# Reshaping a nanobody against a Vibrio Rap1a domain protein

The target, a Rap1a immunity protein domain-containing protein from Vibrio: MRQVGYVVLLLASLFTTVVYAEKNMSCTDVGITASNMYLAYWKGEQIHHIVEDNLSGKSFRDKEIVHLIGGVLERLDPDIPKSELRAQRNSLKNTLKRYCLNGEFD

The starting binder, a 122-residue nanobody: QVQLVESGGGLVQAGGSLRLSCAASGLDIQFFAVGWFRQAPGKEREFVAAISQRGSTNYADSVKGRFTISRDNSKNTQYLQMNSLKPEDTAVYYCAANLFGIGRGPSGRDYWGQGTQVTVSS

Modelled complex:
Amino acid sequence: MRQVGYVVLLLASLFTTVVYAEKNMSCTDVGITASNMYLAYWKGEQIHHIVEDNLSGKSFRDKEIVHLIGGVLERLDPDIPKSELRAQRNSLKNTLKRYCLNGEFD
Amino acid sequence: QVQLVESGGGLVQAGGSLRLSCAASGLDIQFFAVGWFRQAPGKEREFVAAISQRGSTNYADSVKGRFTISRDNSKNTQYLQMNSLKPEDTAVYYCAANLFGIGRGPSGRDYWGQGTQVTVSS
């Protein structure tokens, strides 16, 4: 389990209840997530499936980021030459990481 | 360090034309909606034009038919062609970029340039 949560000790005498809040992605992980979603899109996966596959185990903030990345993919020019795909993927990765580093998701 | 730098402003006679440029660095505009706002002295900053990532355009009613927004993603630059200029077009013009889209009002997630003065004399 990669998730970190709050420990709430309710009814500790009979039962231990642990509430965990999902940890936010680092800005490096935001970029990597965008890069991986981009690759899945150009391999032919539907965007709504790509988004759903990336929601599990993420915080509310990071689920919003995943939906935003899905929207960016929907708005890409569909006619980009295959020779430019690697460069666009790297540029998207760096754009989302920089957006994150500038505090734009906080 | 995201920067949007406007250029092409200046003084022009009514009926004349100007072309504004907005060069971006530190972000790749192909992933952003981009647009222009303007602010005349004593007035609120108002929407002028926007162009989506896919090239769909939207204009303020006061500039429709006279202004044309465009983008050249390979140069990381957007443009505003302003024709048939009127004294009421006098303002500081700001370019903007937003990953979510450019709305009719300023947004906290907008990136902004420092502005370029456009003055239209009668």

The site was mostly helical, with the target's greasy Leu68, Val72, Leu92 and Tyr99 lying among polar residues such as Arg75, Gln88 and Ser91. The nanobody approached it with all three CDR loops, and its residues are numbered sequentially here, not by an antibody scheme. All structures and binding outcomes below are computed predictions; nothing was measured in an assay.

Each round made replacements in the baseline, the best design up to that point.

## Round 1: Gln53Asn and Leu99Tyr

With Gln53Asn and Leu99Tyr, the nanobody ranked far lower than the starting design. Its Gln53, in CDR2, had rested against the target's Arg75. Its Leu99, in CDR3, had nestled against the target's Val72 and Tyr99 while hydrogen bonding to Arg75 through the backbone. The variant had no reliable pose, and either replacement could have been responsible.

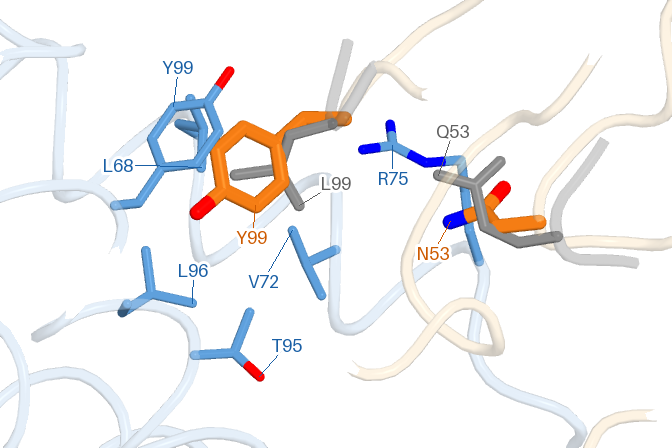
Leu99Tyr and Gln53Asn laid onto the earlier pose near the target's Val72, Arg75 and Tyr99, with old side chains gray, new ones orange and target residues blue. Here and below, any dashes link polar atoms that lie close in one sampled model; the text goes by what most predictions agree on, which may be fewer bonds.

## Round 2: Leu99Pro and Tyr111Phe

Leu99Pro with Tyr111Phe scored below the baseline. In CDR3, Tyr111 had leaned on the target's Tyr99 and hydrogen bonded to its Asn102. Phenylalanine lacks tyrosine's hydroxyl, and proline restricts the backbone, but without a dependable pose these possible costs could not be separated.

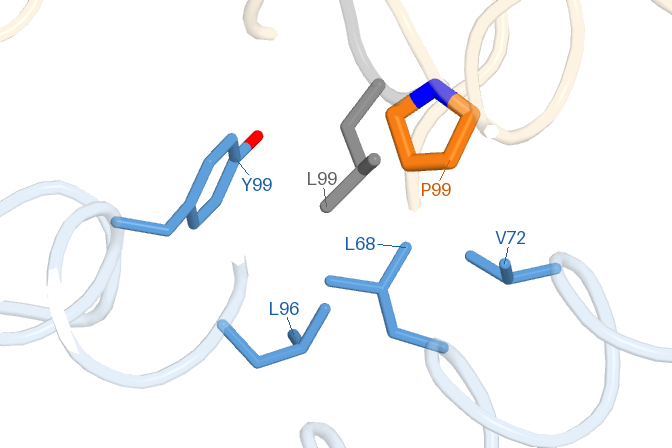
Leu99Pro beside the target's Leu68, Val72, Leu96 and Tyr99.

## Round 3: Leu99Asn

Leu99Asn came out far behind in the prediction, with no trustworthy placement on the target. Asparagine is close to leucine in size but polar, which suggested that the target's Val72 and Tyr99 favored a hydrophobic partner.

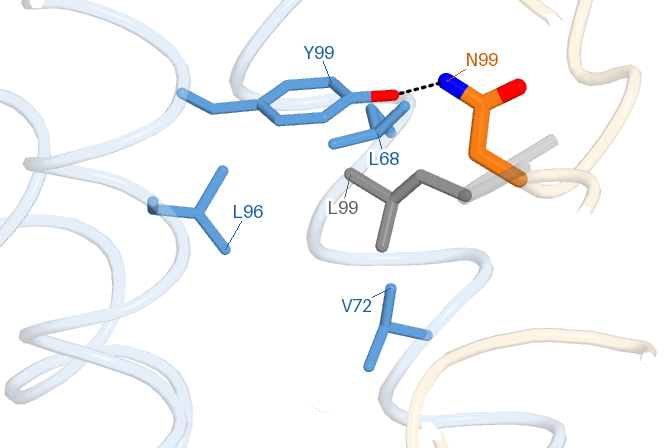
Leu99Asn with the target's Val72 and Tyr99 nearby.

## Round 4: Leu99Val

Leu99Val ranked lower, and its pose was also uncertain. Valine is hydrophobic, but it is shorter than leucine and branches closer to the backbone. Reaching the target's Val72 and Tyr99 apparently depended on shape as well as greasiness.

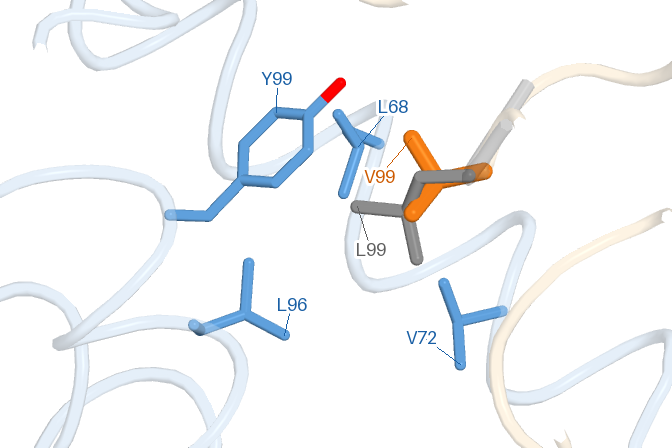
Leu99Val among the target's Leu68, Val72, Leu96 and Tyr99.

## Round 5: Phe31Met and Arg109His

Together, Phe31Met and Arg109His scored below the baseline. Phe31, in CDR1, had sat against the target's Leu76, Gln88, Ser91 and Leu92, whereas Arg109, in CDR3, had only grazed its Tyr99 and Glu104. Trading a flat ring for a flexible chain may have loosened the fit, but no convincing pose emerged, and neither replacement was isolated.

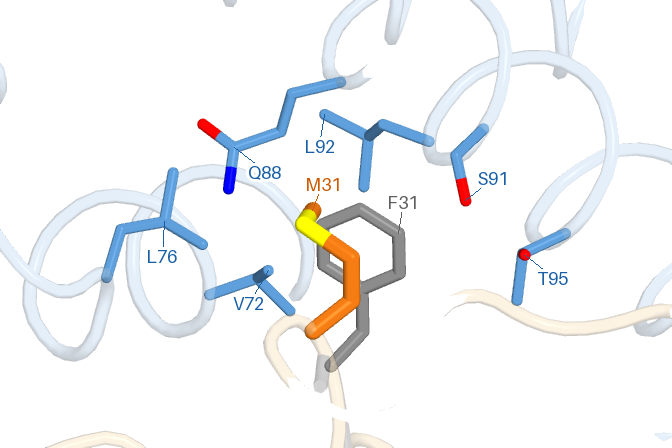
Phe31Met near the target's Leu76, Gln88, Ser91 and Leu92.

## Round 6: Phe31Asn

On its own, Phe31Asn ranked lower. The model could not place the variant with confidence. A small amide was probably a poor substitute for a ring that had covered the target's Leu76 and Leu92.

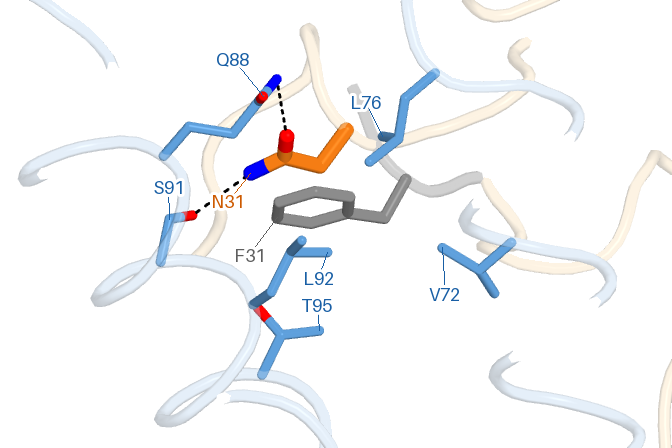
Phe31Asn facing the target's Leu76 and Leu92.

## Round 7: Val34Leu and Phe100Leu

Val34Leu with Phe100Leu came out far ahead in the prediction and became the baseline. Position 34, in CDR1, had no lasting target contact before or after. In CDR3, Phe100 had touched the target's Leu68 and Tyr99; Leu100 instead lay against Leu68, Gly71 and Arg75, with a backbone hydrogen bond to Arg75.

The binder's Leu99 gave up its own bond to that arginine and now also touched Leu68, while Arg54 stopped leaning on Arg75. The smaller residue may have let CDR3 settle better, although Leu34 could have helped from within the nanobody.

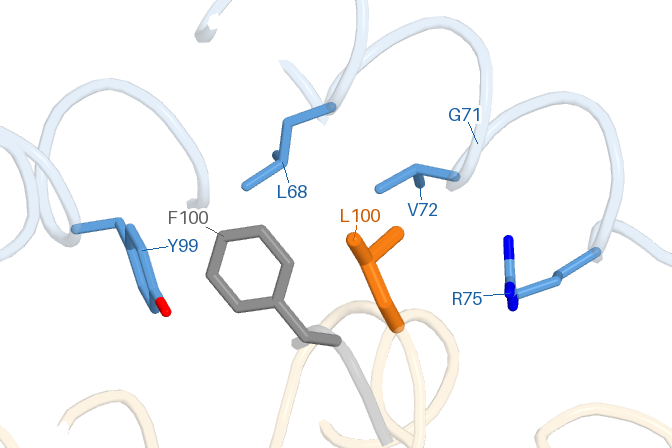
Phe100Leu beside the target's Leu68, Gly71, Arg75 and Tyr99.

## Round 8: Gln53Met and Leu99Phe

The pairing of Gln53Met and Leu99Phe scored far below the new baseline. Met53 still rested on the target's Arg75, and Phe99 added Leu96 to the leucine's contacts. The binder's Leu100 picked up Val72 but lost its backbone bond to Arg75. The larger ring may have nudged the loop, though the methionine could also have mattered.

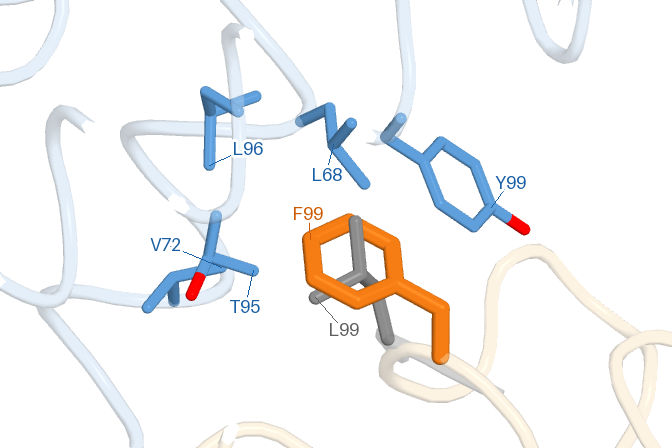
Leu99Phe among the target's Leu68, Val72, Leu96 and Tyr99.

## Round 9: Gln53Glu

Gln53Glu ranked far lower. Glu53 kept glutamine's packing against the target's Arg75 and added a salt bridge, while the binder's Leu100 lost touch with Gly71. These contacts did not readily explain so large a drop, but an attractive charge pair was no guarantee of better predicted binding.

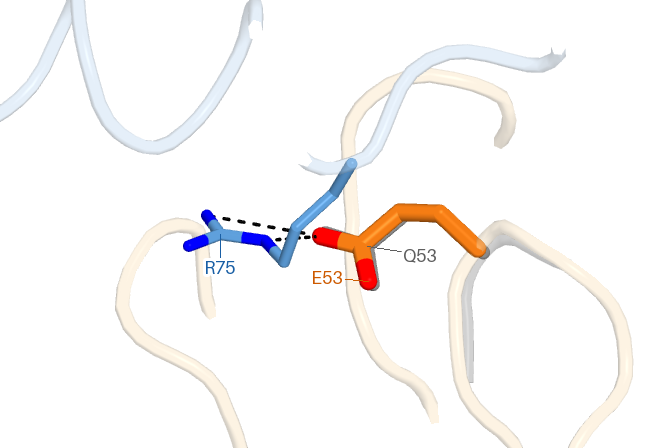
Gln53Glu next to the target's Arg75.

## Round 10: Leu99Gly

Leu99Gly came out far behind in the prediction and had no well-defined pose. Glycine removed the side chain that had met the target's Leu68, Val72 and Tyr99, and it probably made CDR3 floppier too.

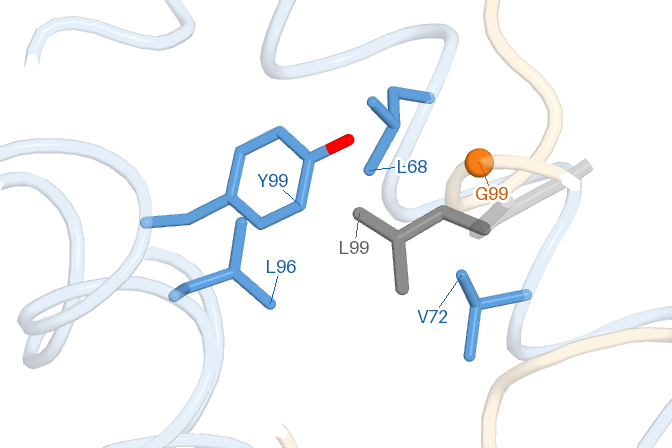
Leu99Gly opposite the target's Leu68, Val72 and Tyr99.

## Round 11: Phe31Trp and Arg109Lys

Phe31Trp combined with Arg109Lys scored far below the baseline. Trp31 reached the target's Tyr38 and hydrogen bonded to Ser91, but lost Val72. Lys109 kept a backbone bond to the target's Tyr99 and added contact with Glu104. Meanwhile, the binder's Arg54 regained Arg75 and lost its bond to the Glu74 backbone. The indole may have been too bulky, but the lysine's share was unknown.

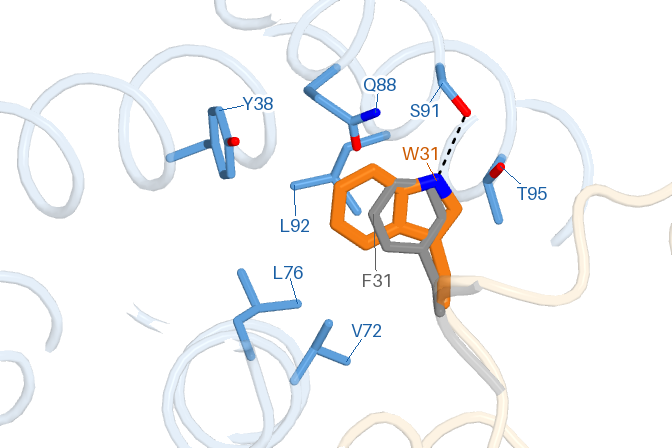
Phe31Trp near the target's Tyr38, Val72, Ser91 and Leu92.

## Round 12: Gly26Ser

Gly26Ser ranked about level with the baseline and was not kept. In CDR1, Gly26 had hydrogen bonded through its backbone to the target's Arg98; serine packed against that arginine instead. The exchange appeared roughly even.

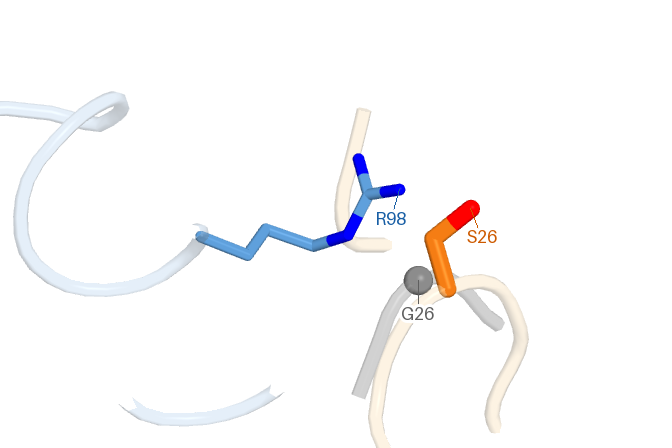
Gly26Ser beside the target's Arg98.

## Round 13: Leu99Ser

With Leu99Ser, the design ranked far lower and could not be placed reliably. Serine is both small and polar, so it presumably offered little to the hydrophobic patch formed by the target's Leu68, Val72 and Tyr99.

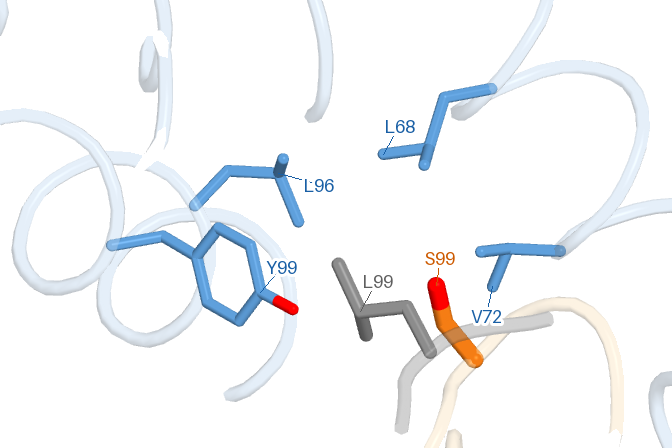
Leu99Ser near the target's Leu68, Val72 and Tyr99.

## Round 14: Gly26Asn and Leu100Glu

Gly26Asn with Leu100Glu scored about the same as the baseline, which stayed in place. Like serine, Asn26 traded the backbone bond to the target's Arg98 for packing. Glu100 held on to the target's Leu68 but let go of Gly71 and Arg75, and the binder's Leu99 took back the backbone bond to Arg75. That handover may explain why a charge was tolerated, at least in this pairing.

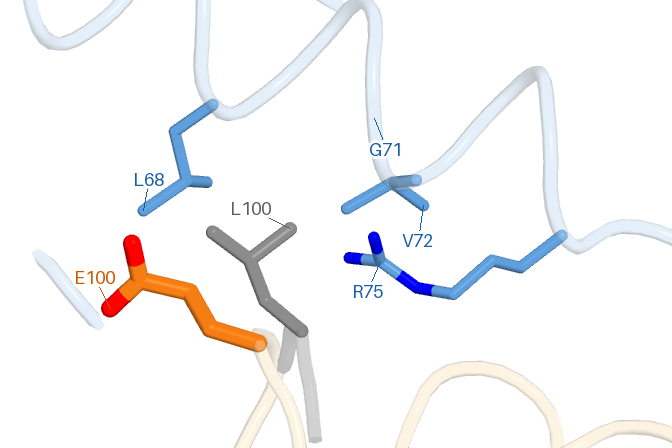
Leu100Glu with the target's Leu68, Gly71, Val72 and Arg75.

## Round 15: Gln53Asp and Gly108Asn

Gln53Asp and Gly108Asn together came out far behind in the prediction, with no credible pose. Aspartate put a shorter, acidic side chain where glutamine had met the target's Arg75. Gly108, in CDR3, had only brushed the target's Glu104. The result echoed Gln53Glu, but Asn108 may have contributed.

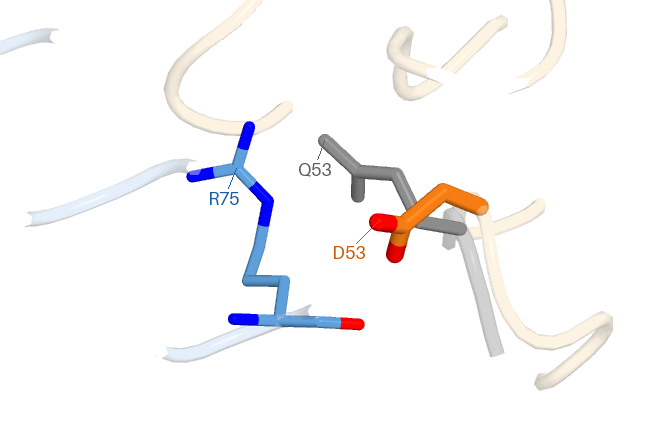
Gln53Asp next to the target's Arg75.

## Round 16: Gln30Ile and Gly108Pro

Gln30Ile with Gly108Pro ranked higher, and both were carried forward. In CDR1, Gln30 had hydrogen bonded to the target's Gln88; Ile30 packed against Gln88 and Ile80 instead. Pro108 made no persistent target contact.

Other binder residues shifted too. Asp28 now bonded to Ser91 through its backbone, Phe31 exchanged Ser91 and Thr95 for Tyr38, and Arg54 reached Pro78. Added hydrophobic contact, a stiffer CDR3 or both could have produced the gain.

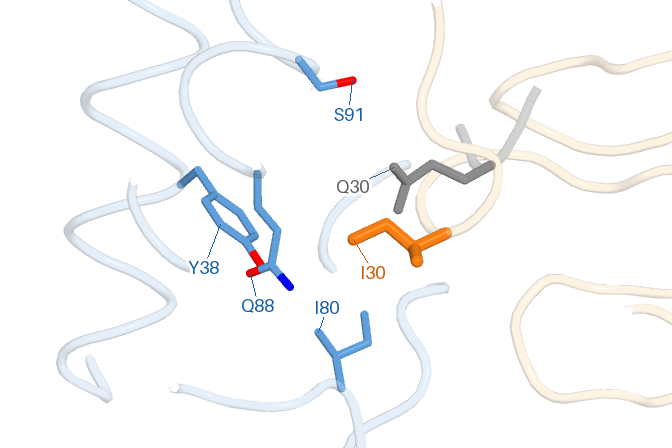
Gln30Ile near the target's Tyr38, Ile80, Gln88 and Ser91.

## Round 17: Phe31Val and Arg54Val

Phe31Val plus Arg54Val scored far below the baseline. Val31 kept the target's Leu76 and Leu92 and touched Ser91, but lost Tyr38, Val72 and Gln88. In CDR2, Arg54 had bonded to the backbone of the target's Glu74 and Leu76 and rested on Pro78; Val54 merely skimmed Arg75 and Asp77. Both valines probably lacked reach, and new contacts from the binder's Asp28, Phe32 and Gln53 did not compensate.

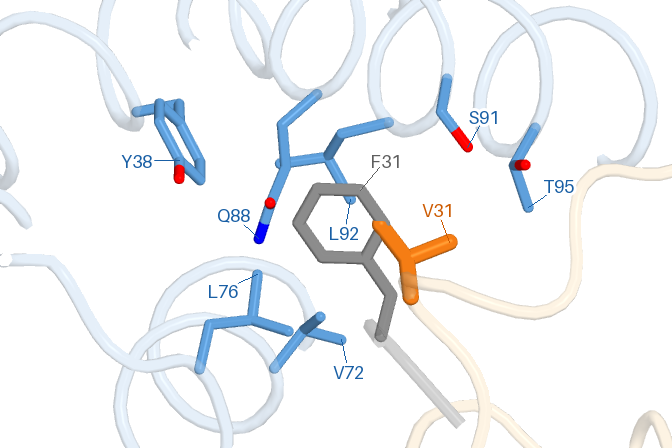
Phe31Val among the target's Tyr38, Val72, Leu76 and Leu92.

## Round 18: Gly101Ser

Gly101Ser came out ahead in the prediction and was kept. Neither residue at this CDR3 position touched the target consistently. Elsewhere, the binder's Val2 gained the target's Asn102, Leu27 gained Tyr99, and Asp28 returned to its earlier hydrogen bond with Ser91. Ile30 lost the target's Ile80, and Phe31 lost Tyr38. The effect was presumably indirect, perhaps because serine narrowed the loop's range of shapes.

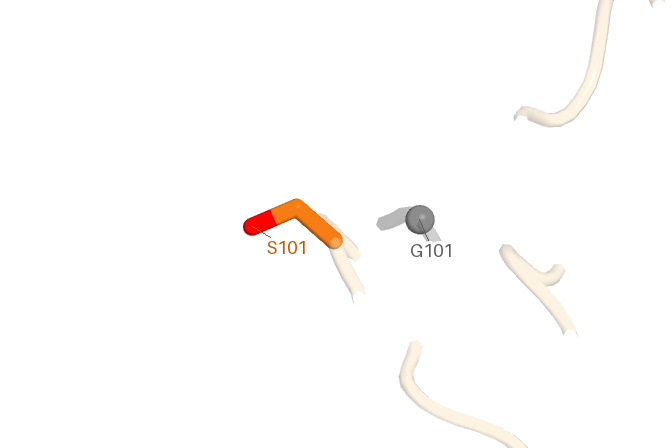
Gly101Ser, with no target residue close enough to be drawn.

## What the target wants from a binder

The best design carried Gln30Ile, Val34Leu, Phe100Leu, Gly101Ser and Gly108Pro. It ranked far higher than the start and had a confidently predicted interface.

Its sequence: QVQLVESGGGLVQAGGSLRLSCAASGLDIIFFALGWFRQAPGKEREFVAAISQRGSTNYADSVKGRFTISRDNSKNTQYLQMNSLKPEDTAVYYCAANLLSIGRGPSPRDYWGQGTQVTVSS

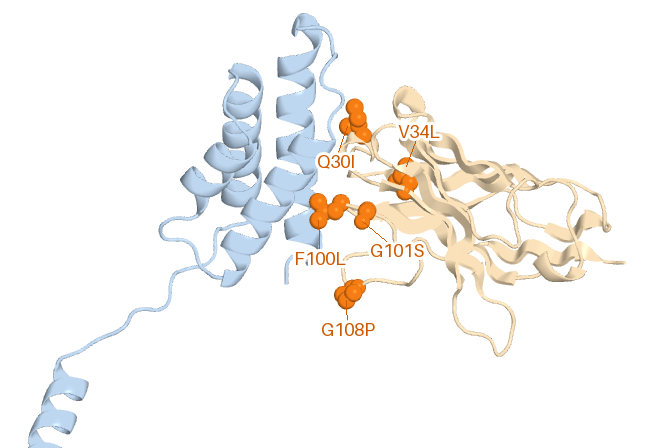
The final complex, with the target pale blue, the binder pale orange and side chains that differ from the start as orange spheres.

The predictions favored well-fitted hydrophobic anchors. The binder's Leu99 ended up against the target's Val72, Leu96, Tyr99 and Phe105, while Phe31 covered Val72, Leu76, Gln88, Ser91, Leu92 and Thr95. Every variant that altered either anchor ranked lower, whether the newcomer was smaller, larger or polar, though several carried a second replacement.

At the target's Arg75, the predictions favored neutral Gln53 and a backbone hydrogen bond from CDR3, supplied by Leu100. Around these, the binder's Phe32 and Tyr111 met the target's Tyr99, while Asp28 and Tyr111 bonded to Ser91 and Asn102, respectively. Positions 26 and 100 appeared more forgiving, and the gains all included a replacement with no steady target contact, hinting that loop shape mattered.

The predictions argued for keeping Leu99 and Phe31, avoiding an acid at position 53, and never assuming that an extra contact means a better design.